# Fitting an antibody to a bacterial HMA domain

A lone tyrosine sat in a loop of the target, followed by a glutamate and a glutamine. That loop, with nearby helix and strand surfaces, formed the site for an antibody Fv designed against an HMA domain-containing protein from Neisseriaceae. All structures and binding effects described here were predicted by computer, and none is an experimental result.

Target sequence: MSQSKMTITGLSNKADADKVAENTASVVGVKFVNVNYEQGFAIITHGDDFDAEAFKAAVNNLGFTAA

Starting antibody: VH: QVQLQESGPGLVKPSETLSLTCSVSGASISDFAWIWIRQPAGKGLEWIGRFYIYGEAYYNPSLRSRVTMSVDTSKNQFSLKLTSVTAADTAVYYCARDAAYSLFGGSGYYWGQGTLVTVSS VL: DIQMTQSPATLSASVGDRVSITCRASQSVYSYLAWYQQKPGKAPKLLIYKASNLQSGVPSRFSGSGSGSEFTLTISSLQPDDFAIYYCQQDNNSPDTFGQGTKVEIK

Predicted structure:
Amino acid sequence: MSQSKMTITGLSNKADADKVAENTASVVGVKFVNVNYEQGFAIITHGDDFDAEAFKAAVNNLGFTAA
Amino acid sequence: QVQLQESGPGLVKPSETLSLTCSVSGASISDFAWIWIRQPAGKGLEWIGRFYIYGEAYYNPSLRSRVTMSVDTSKNQFSLKLTSVTAADTAVYYCARDAAYSLFGGSGYYWGQGTLVTVSS
Amino acid sequence: DIQMTQSPATLSASVGDRVSITCRASQSVYSYLAWYQQKPGKAPKLLIYKASNLQSGVPSRFSGSGSGSEFTLTISSLQPDDFAIYYCQQDNNSPDTFGQGTKVEIK
């Protein structure tokens, strides 16, 4: 089990953070997602099969920007 | 069951630094967000800041220039420093756990017992 | 900052009464609203989280409703243990902010 940190811009509040967490939970390899909207990042706990590009795409589809 | 206990000096002189520690048991400090709140006698609640182990603290803009929060993961403790105190900083100080930050579901805080800090000559 | 305004400031009531406390936010906080009970010399105790969810161990006579910018805490049948100060709190936008409190006292 590993953790990755991903910068996410465009988050304004807790509702945005929860939207990201809810819509990225089913991405391949994701165990859970902690989103900090105050500083604009997610901490992703995941397995070796983590699909980081699918994660970014899910975030981008919500109207935020994942890097 | 998570428990929080504030500790520190009850009396602080004007212009000095107020320092408090919150001891956490029943949960790892890395699993949640942590908060300091204060309440002057007979008054409402004022949010001081939130800290999450993987990020930096976010402070209330009204206090940001005087506030620092920190963590000691080996002792499972987090701390508050407030500089240049005046009588207006006299209050009961609470530490709290933010229940929602680790996807546990829900919102709101679980509070420590509170500790009175008096700023007086 | 999101301003939270509670009404009434003081509510005088008798055991057995149904009482309601209103909390209004200066902008939408969606459902990120909590209610606390505070007794003299004690820390606030969480009653309701995410606007309408009853915290474990809290009596079912407490309920919360509302979303967006207007919320209500209701006590269906007031008990002696319920005379306290009640606070609402939003945690959608930092800094998190509290209402000024509603004192529920014996009539």

Numbering runs sequentially along each chain, and antibody residues are marked heavy or light. In the starting model, CDR-H2 and CDR-L3 met the target's Tyr37–Gln39 loop, CDR-L1 lay against the helix carrying target Lys14, Ala15 and Asp18, and CDR-H3 reached a hydrophobic patch. Each variant was made from the parent sequence, meaning the best design up to that point, and compared with it.

## 1. Light S94T

Light S94T ranked far worse than the parent sequence. In CDR-L3, light Ser94 had hydrogen-bonded to target Tyr37 and Glu38 while resting against the glutamate. Threonine keeps a hydroxyl and adds only a methyl group, yet the variant could not be placed reliably on the target. The position may have had little room to spare.

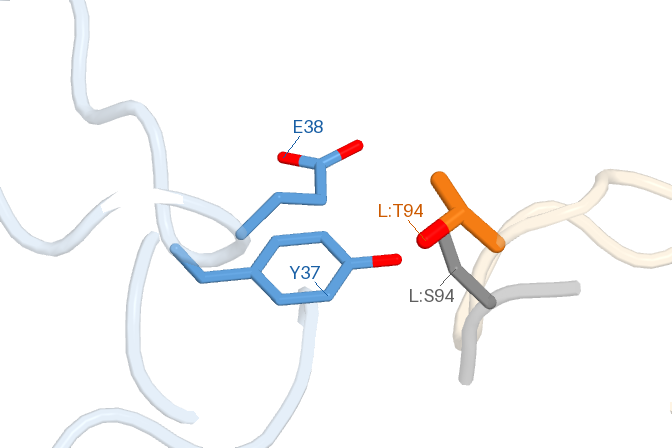
Light S94T beside target Tyr37 and Glu38, with the old side chain in gray, the new one in orange and target residues in blue. These views use one predicted model apiece and draw its polar contacts as dashes; some don't hold up in repeat predictions, and the text doesn't count them.

## 2. Light N92D

Light N92D, also in CDR-L3, ranked about level with the parent sequence and was not kept. Light Asn92 had leaned on target Asn13 and made backbone-mediated hydrogen bonds with target Lys14, Ala15 and Tyr37. The similarly shaped aspartate preserved that network. Extra hydrogen bonds, including its own to target Asn13 and one from light Asn93 to the target Ser12 backbone, brought no clear benefit.

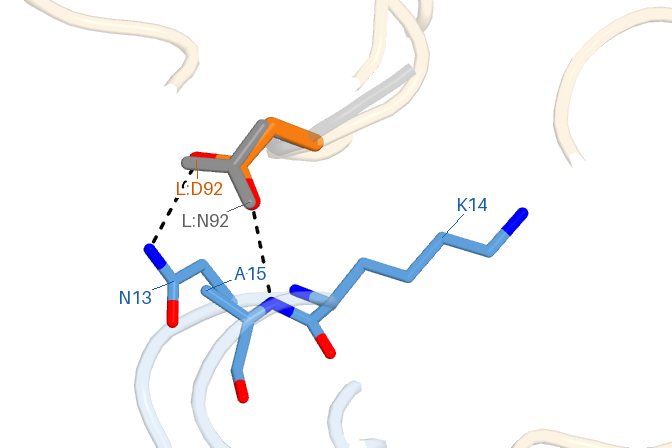
Light N92D with target Asn13, Lys14 and Ala15.

## 3. Heavy Y52I/light Y32M

Combining heavy Y52I/light Y32M left the ranking essentially unchanged, and neither substitution was retained. In CDR-H2, heavy Tyr52 had only grazed target Asn34 and Asn36, whereas isoleucine settled against both and target Phe41. In CDR-L1, methionine covered the same helix residues as light Tyr32 but lacked its hydrogen bond to target Asp18. Salt bridges appeared from heavy Asp98 to target Lys14 and from light Lys50 to target Asp18, so gains and losses may have cancelled.

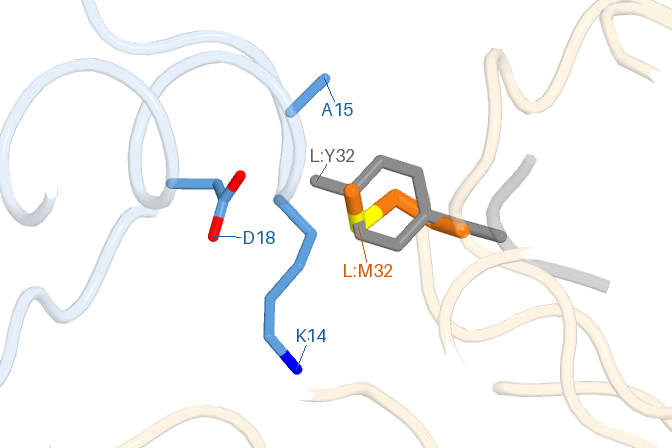
Light Y32M with target Lys14, Ala15 and Asp18.

## 4. Light S94R

Light S94R was predicted to destabilize the complex severely. The serine's hydrogen bonds to target Tyr37 and Glu38 gave way to an uncertain binding geometry. Arginine can pair with glutamate in principle, but its long side chain probably did not fit here.

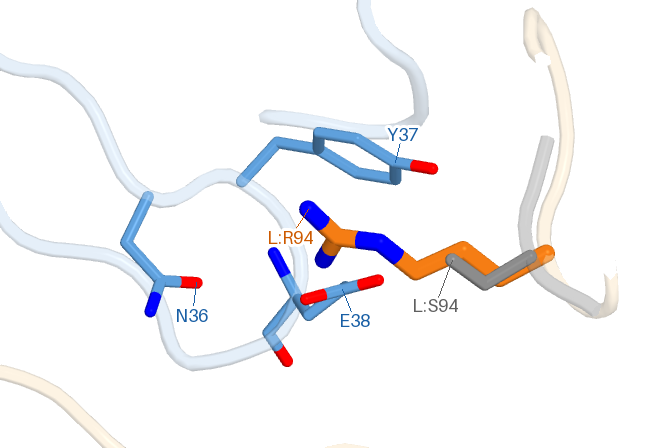
Light S94R, laid onto the earlier design's pose, with target Asn36, Tyr37 and Glu38.

## 5. Heavy L103G

Heavy L103G scored on a par with the parent sequence, which stayed in place. This CDR-H3 leucine had covered target Ala21, Phe32 and Val33, while glycine made no lasting contact. That hydrophobic packing apparently contributed little on balance.

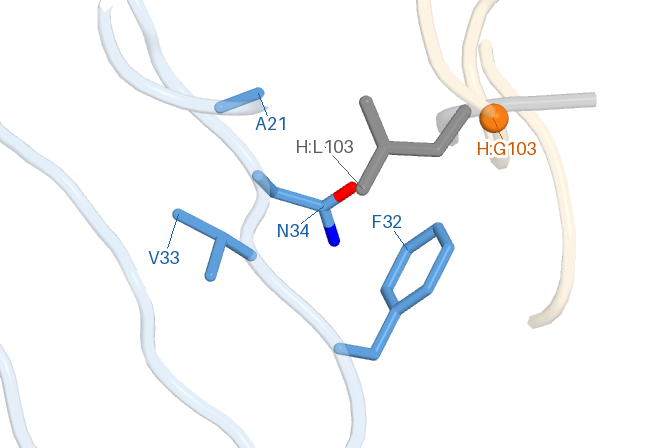
Heavy L103G near target Ala21, Phe32, Val33 and Asn34.

## 6. Light S94Q

With light S94Q, the antibody scored far below the parent sequence. No dependable arrangement replaced the serine's contacts with target Tyr37 and Glu38. Glutamine is neutral and readily forms hydrogen bonds, suggesting that polarity could not make up for extra length.

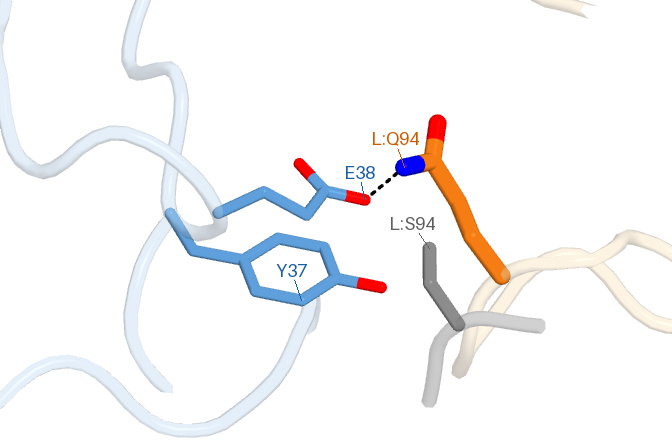
Light S94Q beside target Tyr37 and Glu38.

## 7. Light S94H

Light S94H underperformed in silico by a wide margin. Where serine had nestled against target Glu38 and bonded to target Tyr37, the histidine variant had no trustworthy placement. Threonine, arginine, glutamine and histidine differ chemically but are all larger than serine, making crowding the simplest inference. Light Ser94 stayed.

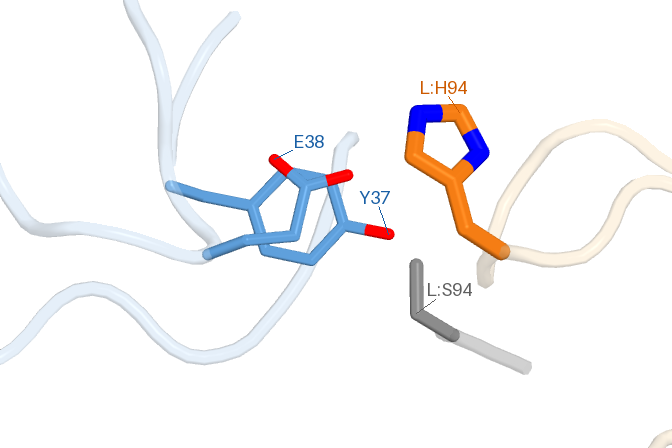
Light S94H beside target Tyr37 and Glu38.

## 8. Heavy Y58G

Heavy Y58G, in CDR-H2, made no real difference to the ranking and was set aside. The tyrosine had lain against target Glu38, while glycine merely brushed target Gln39. Light Ser94 also lost its side-chain hydrogen bond to target Tyr37. Both that bond and the aromatic ring seemed dispensable.

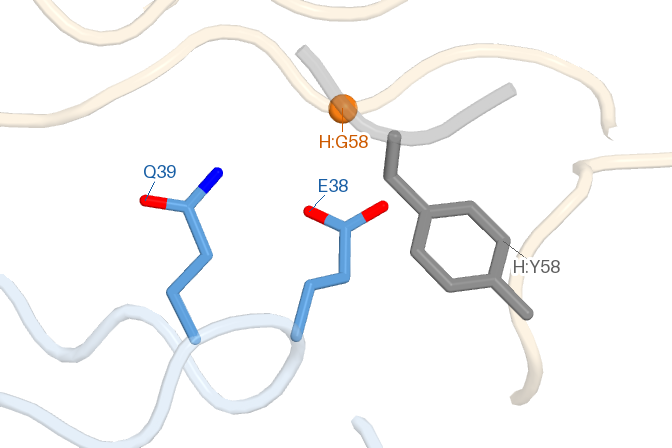
Heavy Y58G with target Glu38 and Gln39.

## 9. Heavy S102D

The heavy S102D variant ranked neither clearly higher nor lower, leaving the parent sequence unchanged. This CDR-H3 serine had hardly reached target Asn34, and aspartate found no steady partner on the target. A negative charge appeared tolerable at this fringe of the interface.

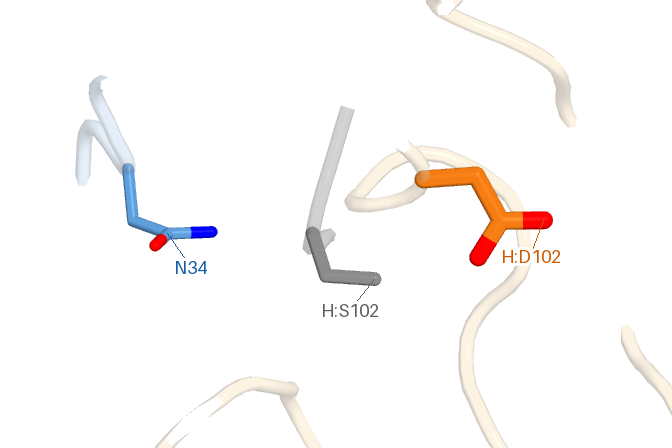
Heavy S102D near target Asn34.

## 10. Heavy Y58F

Heavy Y58F roughly matched the parent sequence in silico and was not adopted. Phenylalanine rested on target Glu38 just as tyrosine had, implying that the tyrosine's hydroxyl had added little.

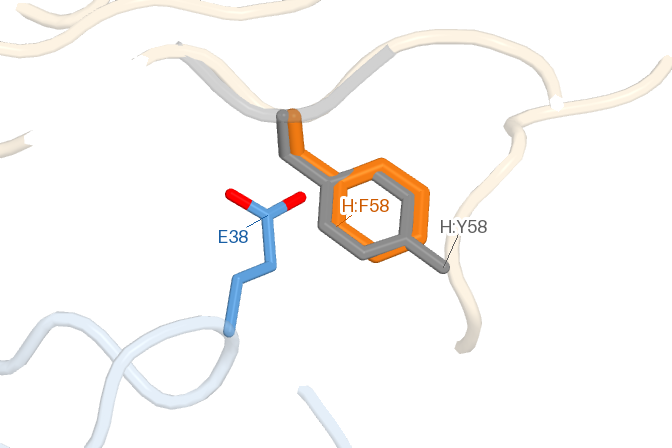
Heavy Y58F beside target Glu38.

## 11. Heavy Y58S

Heavy Y58S ranked higher and became the new parent sequence. Serine maintained the tyrosine's contact with target Glu38 and added a hydrogen bond to target Gln39. Meanwhile, light Ser94 traded its side-chain hydrogen bond to target Tyr37 for packing against that residue. Since glycine and phenylalanine had both been neutral, the gain plausibly came from a hydroxyl held close to the backbone, within reach of the target's polar loop.

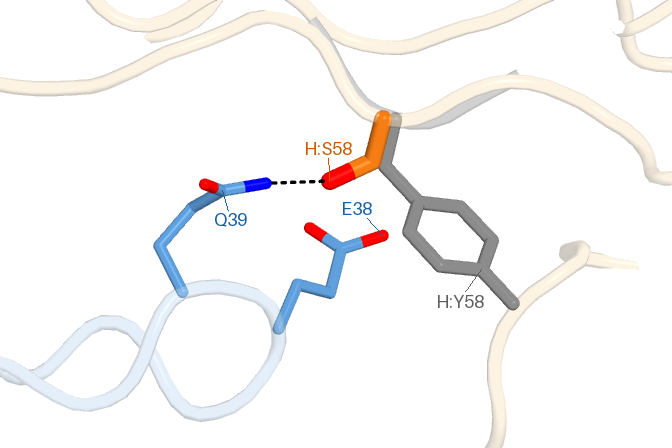
Heavy Y58S with target Glu38 and Gln39.

## 12. Heavy S58Y/Y101N

Heavy S58Y/Y101N scored below the parent sequence and was dropped. Restoring heavy Tyr58 removed the hydrogen bond to target Gln39. In CDR-H3, heavy Tyr101 had skimmed target Asn34, Val35, Asn36 and Glu38, while asparagine held no persistent contact. Heavy Phe104 gained packing on target Glu22, and light Ser94 regained its side-chain bond to target Tyr37. Undoing the serine could explain the decline, though heavy Y101N was never tested alone.

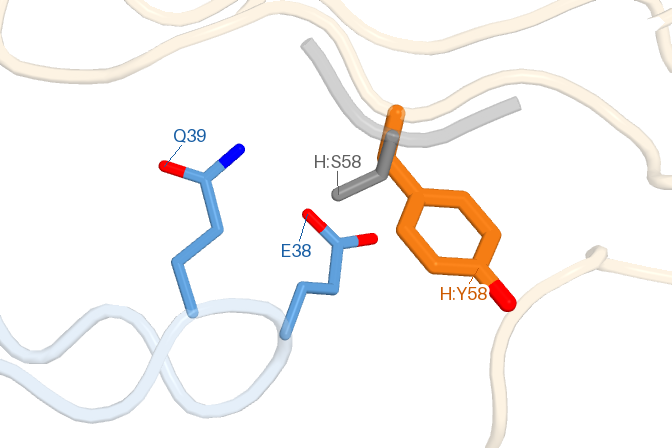
Heavy S58Y with target Glu38 and Gln39.

## 13. Heavy A57Q/light N92Y

The pair heavy A57Q/light N92Y ranked far lower and was discarded. Heavy position 57, in CDR-H2, made only glancing contact with target Gln39 either way. Light Tyr92 still engaged target Asn13 and kept the backbone-to-backbone bond with target Lys14, but lost the asparagine's other hydrogen bonds to target Lys14, Ala15 and Tyr37. Light Tyr30 also came off target Ala15. The bulky ring was the likelier cause, although the substitutions were not separated.

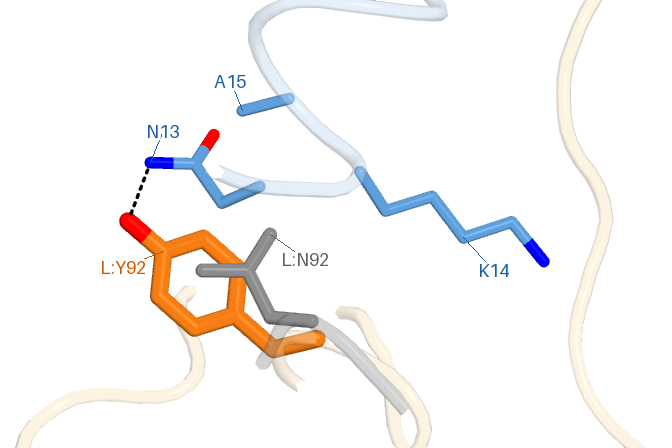
Light N92Y with target Asn13, Lys14 and Ala15.

## 14. Heavy E56S/S102P

Heavy E56S/S102P was predicted to stabilize the complex, and both substitutions entered the parent sequence. Each position made only faint contact before and after, heavy 56 in CDR-H2 with target Gln39 and heavy 102 around target Asn34. The clearer changes lay further along CDR-H3, where heavy Phe104 met target Glu22 and the heavy Gly105 backbone hydrogen-bonded to target Asp18. Proline may have shaped that loop to suit the helix, while removing a glutamate may have eased repulsion near target Glu38. Neither could be credited alone.

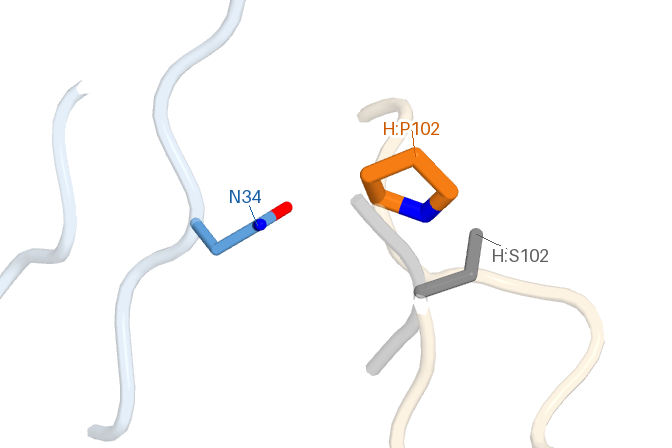
Heavy S102P near target Asn34.

## 15. Heavy Y54F

Heavy Y54F ranked much the same as the parent sequence, so tyrosine remained. In CDR-H2, heavy Tyr54 had hydrogen-bonded to target Gln3 and lain across target Phe41 and Ile43. Phenylalanine packed against target Gln3 and Ile43 and preserved a backbone bond to target Lys5. The hydroxyl therefore looked optional.

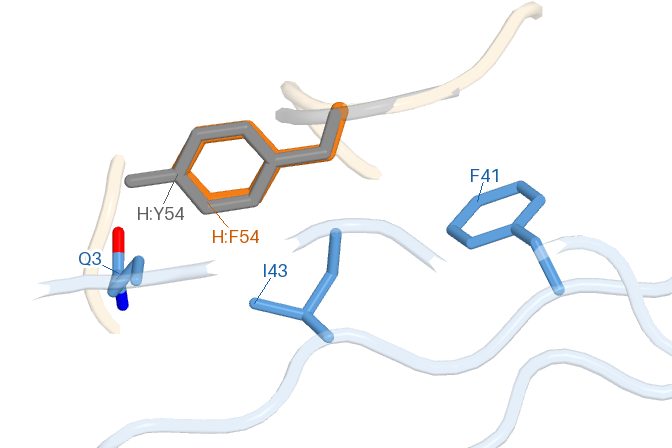
Heavy Y54F with target Gln3, Phe41 and Ile43.

## 16. Heavy Y52P

Heavy Y52P outperformed the parent sequence in silico and was carried forward. By this stage heavy Tyr52 had been resting on target Phe41 and Ile43, whereas proline scarcely reached target Asn36. Its neighbors shifted, however. Heavy Tyr54 gained packing on target Asn34 and switched its backbone hydrogen bond from target Lys5 to Asn36. Heavy Ser58 exchanged packing on target Glu38 for a hydrogen bond, while heavy Arg50 lost its salt bridge to that glutamate. Proline perhaps favored a CDR-H2 shape whose fit outweighed the losses.

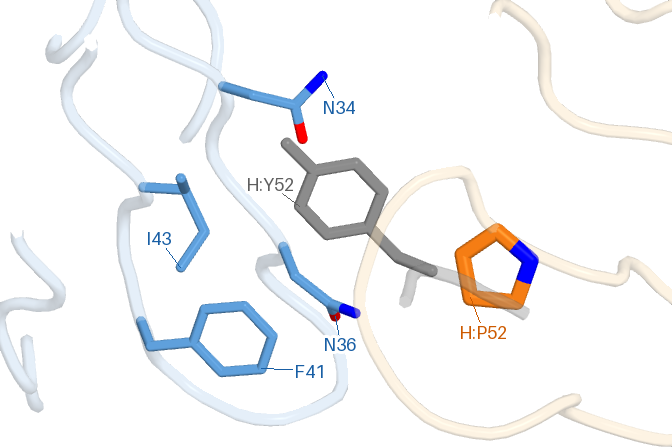
Heavy Y52P with target Asn34, Asn36, Phe41 and Ile43.

## 17. Heavy Y54R

Heavy Y54R ranked worse than the parent sequence and was not kept. Arginine retained the contacts with target Asn34, Asn36 and Ile43, but lost the hydrogen bond to target Gln3 and the packing on target Phe41. Phenylalanine had given up those same interactions without penalty in an earlier parent sequence. The cost may instead have come from putting a flexible, charged side chain where a ring had covered a partly hydrophobic surface.

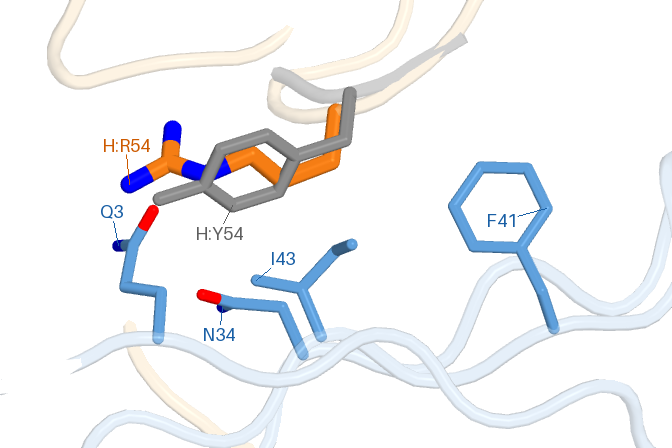
Heavy Y54R with target Gln3, Asn34, Phe41 and Ile43.

## The final design

The best design was variant 16, which carried heavy Y52P/E56S/Y58S/S102P and an unchanged light chain. It ranked far better than the starting antibody, and its interface was predicted with confidence.

Final antibody: VH: QVQLQESGPGLVKPSETLSLTCSVSGASISDFAWIWIRQPAGKGLEWIGRFPIYGSASYNPSLRSRVTMSVDTSKNQFSLKLTSVTAADTAVYYCARDAAYPLFGGSGYYWGQGTLVTVSS VL: DIQMTQSPATLSASVGDRVSITCRASQSVYSYLAWYQQKPGKAPKLLIYKASNLQSGVPSRFSGSGSGSEFTLTISSLQPDDFAIYYCQQDNNSPDTFGQGTKVEIK

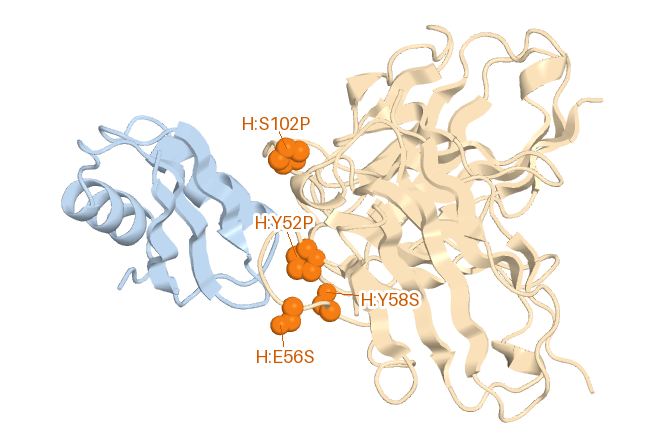
The whole final complex, with the target in pale blue, the antibody in pale orange and side chains that differ from the start as orange spheres.

## What this target wants from a binder

At the target's Tyr37–Gln39 loop, the predictions favored small hydrogen-bonding side chains. In the final model, light Ser94 engaged target Tyr37 and Glu38, heavy Ser58 bonded to target Glu38, and heavy Ser56 to target Gln39. Light Asn92 linked this loop to the start of the target helix, a role that aspartate filled about equally well.

Along that helix, the favored design placed light Tyr30 on target Ala15, light Tyr32 across target Lys14, Ala15 and Asp18, and heavy Phe104 over target Asp18, Ala21 and Glu22. Light Asp91 formed a salt bridge with target Lys14, and the backbones of heavy Gly105 and Gly106 bonded to target Asp18 and Lys14, respectively. Most of these antibody positions were never varied, so their preferences remained open.

On the target's strands, the predictions preferred an aromatic ring at heavy 54. They also favored proline at heavy 52 and, together with heavy Ser56, at heavy 102, possibly because the prolines positioned their neighbors. The changes to avoid, by these predictions, were a side chain larger than serine at light 94, arginine at heavy 54 and probably a bulky ring at light 92.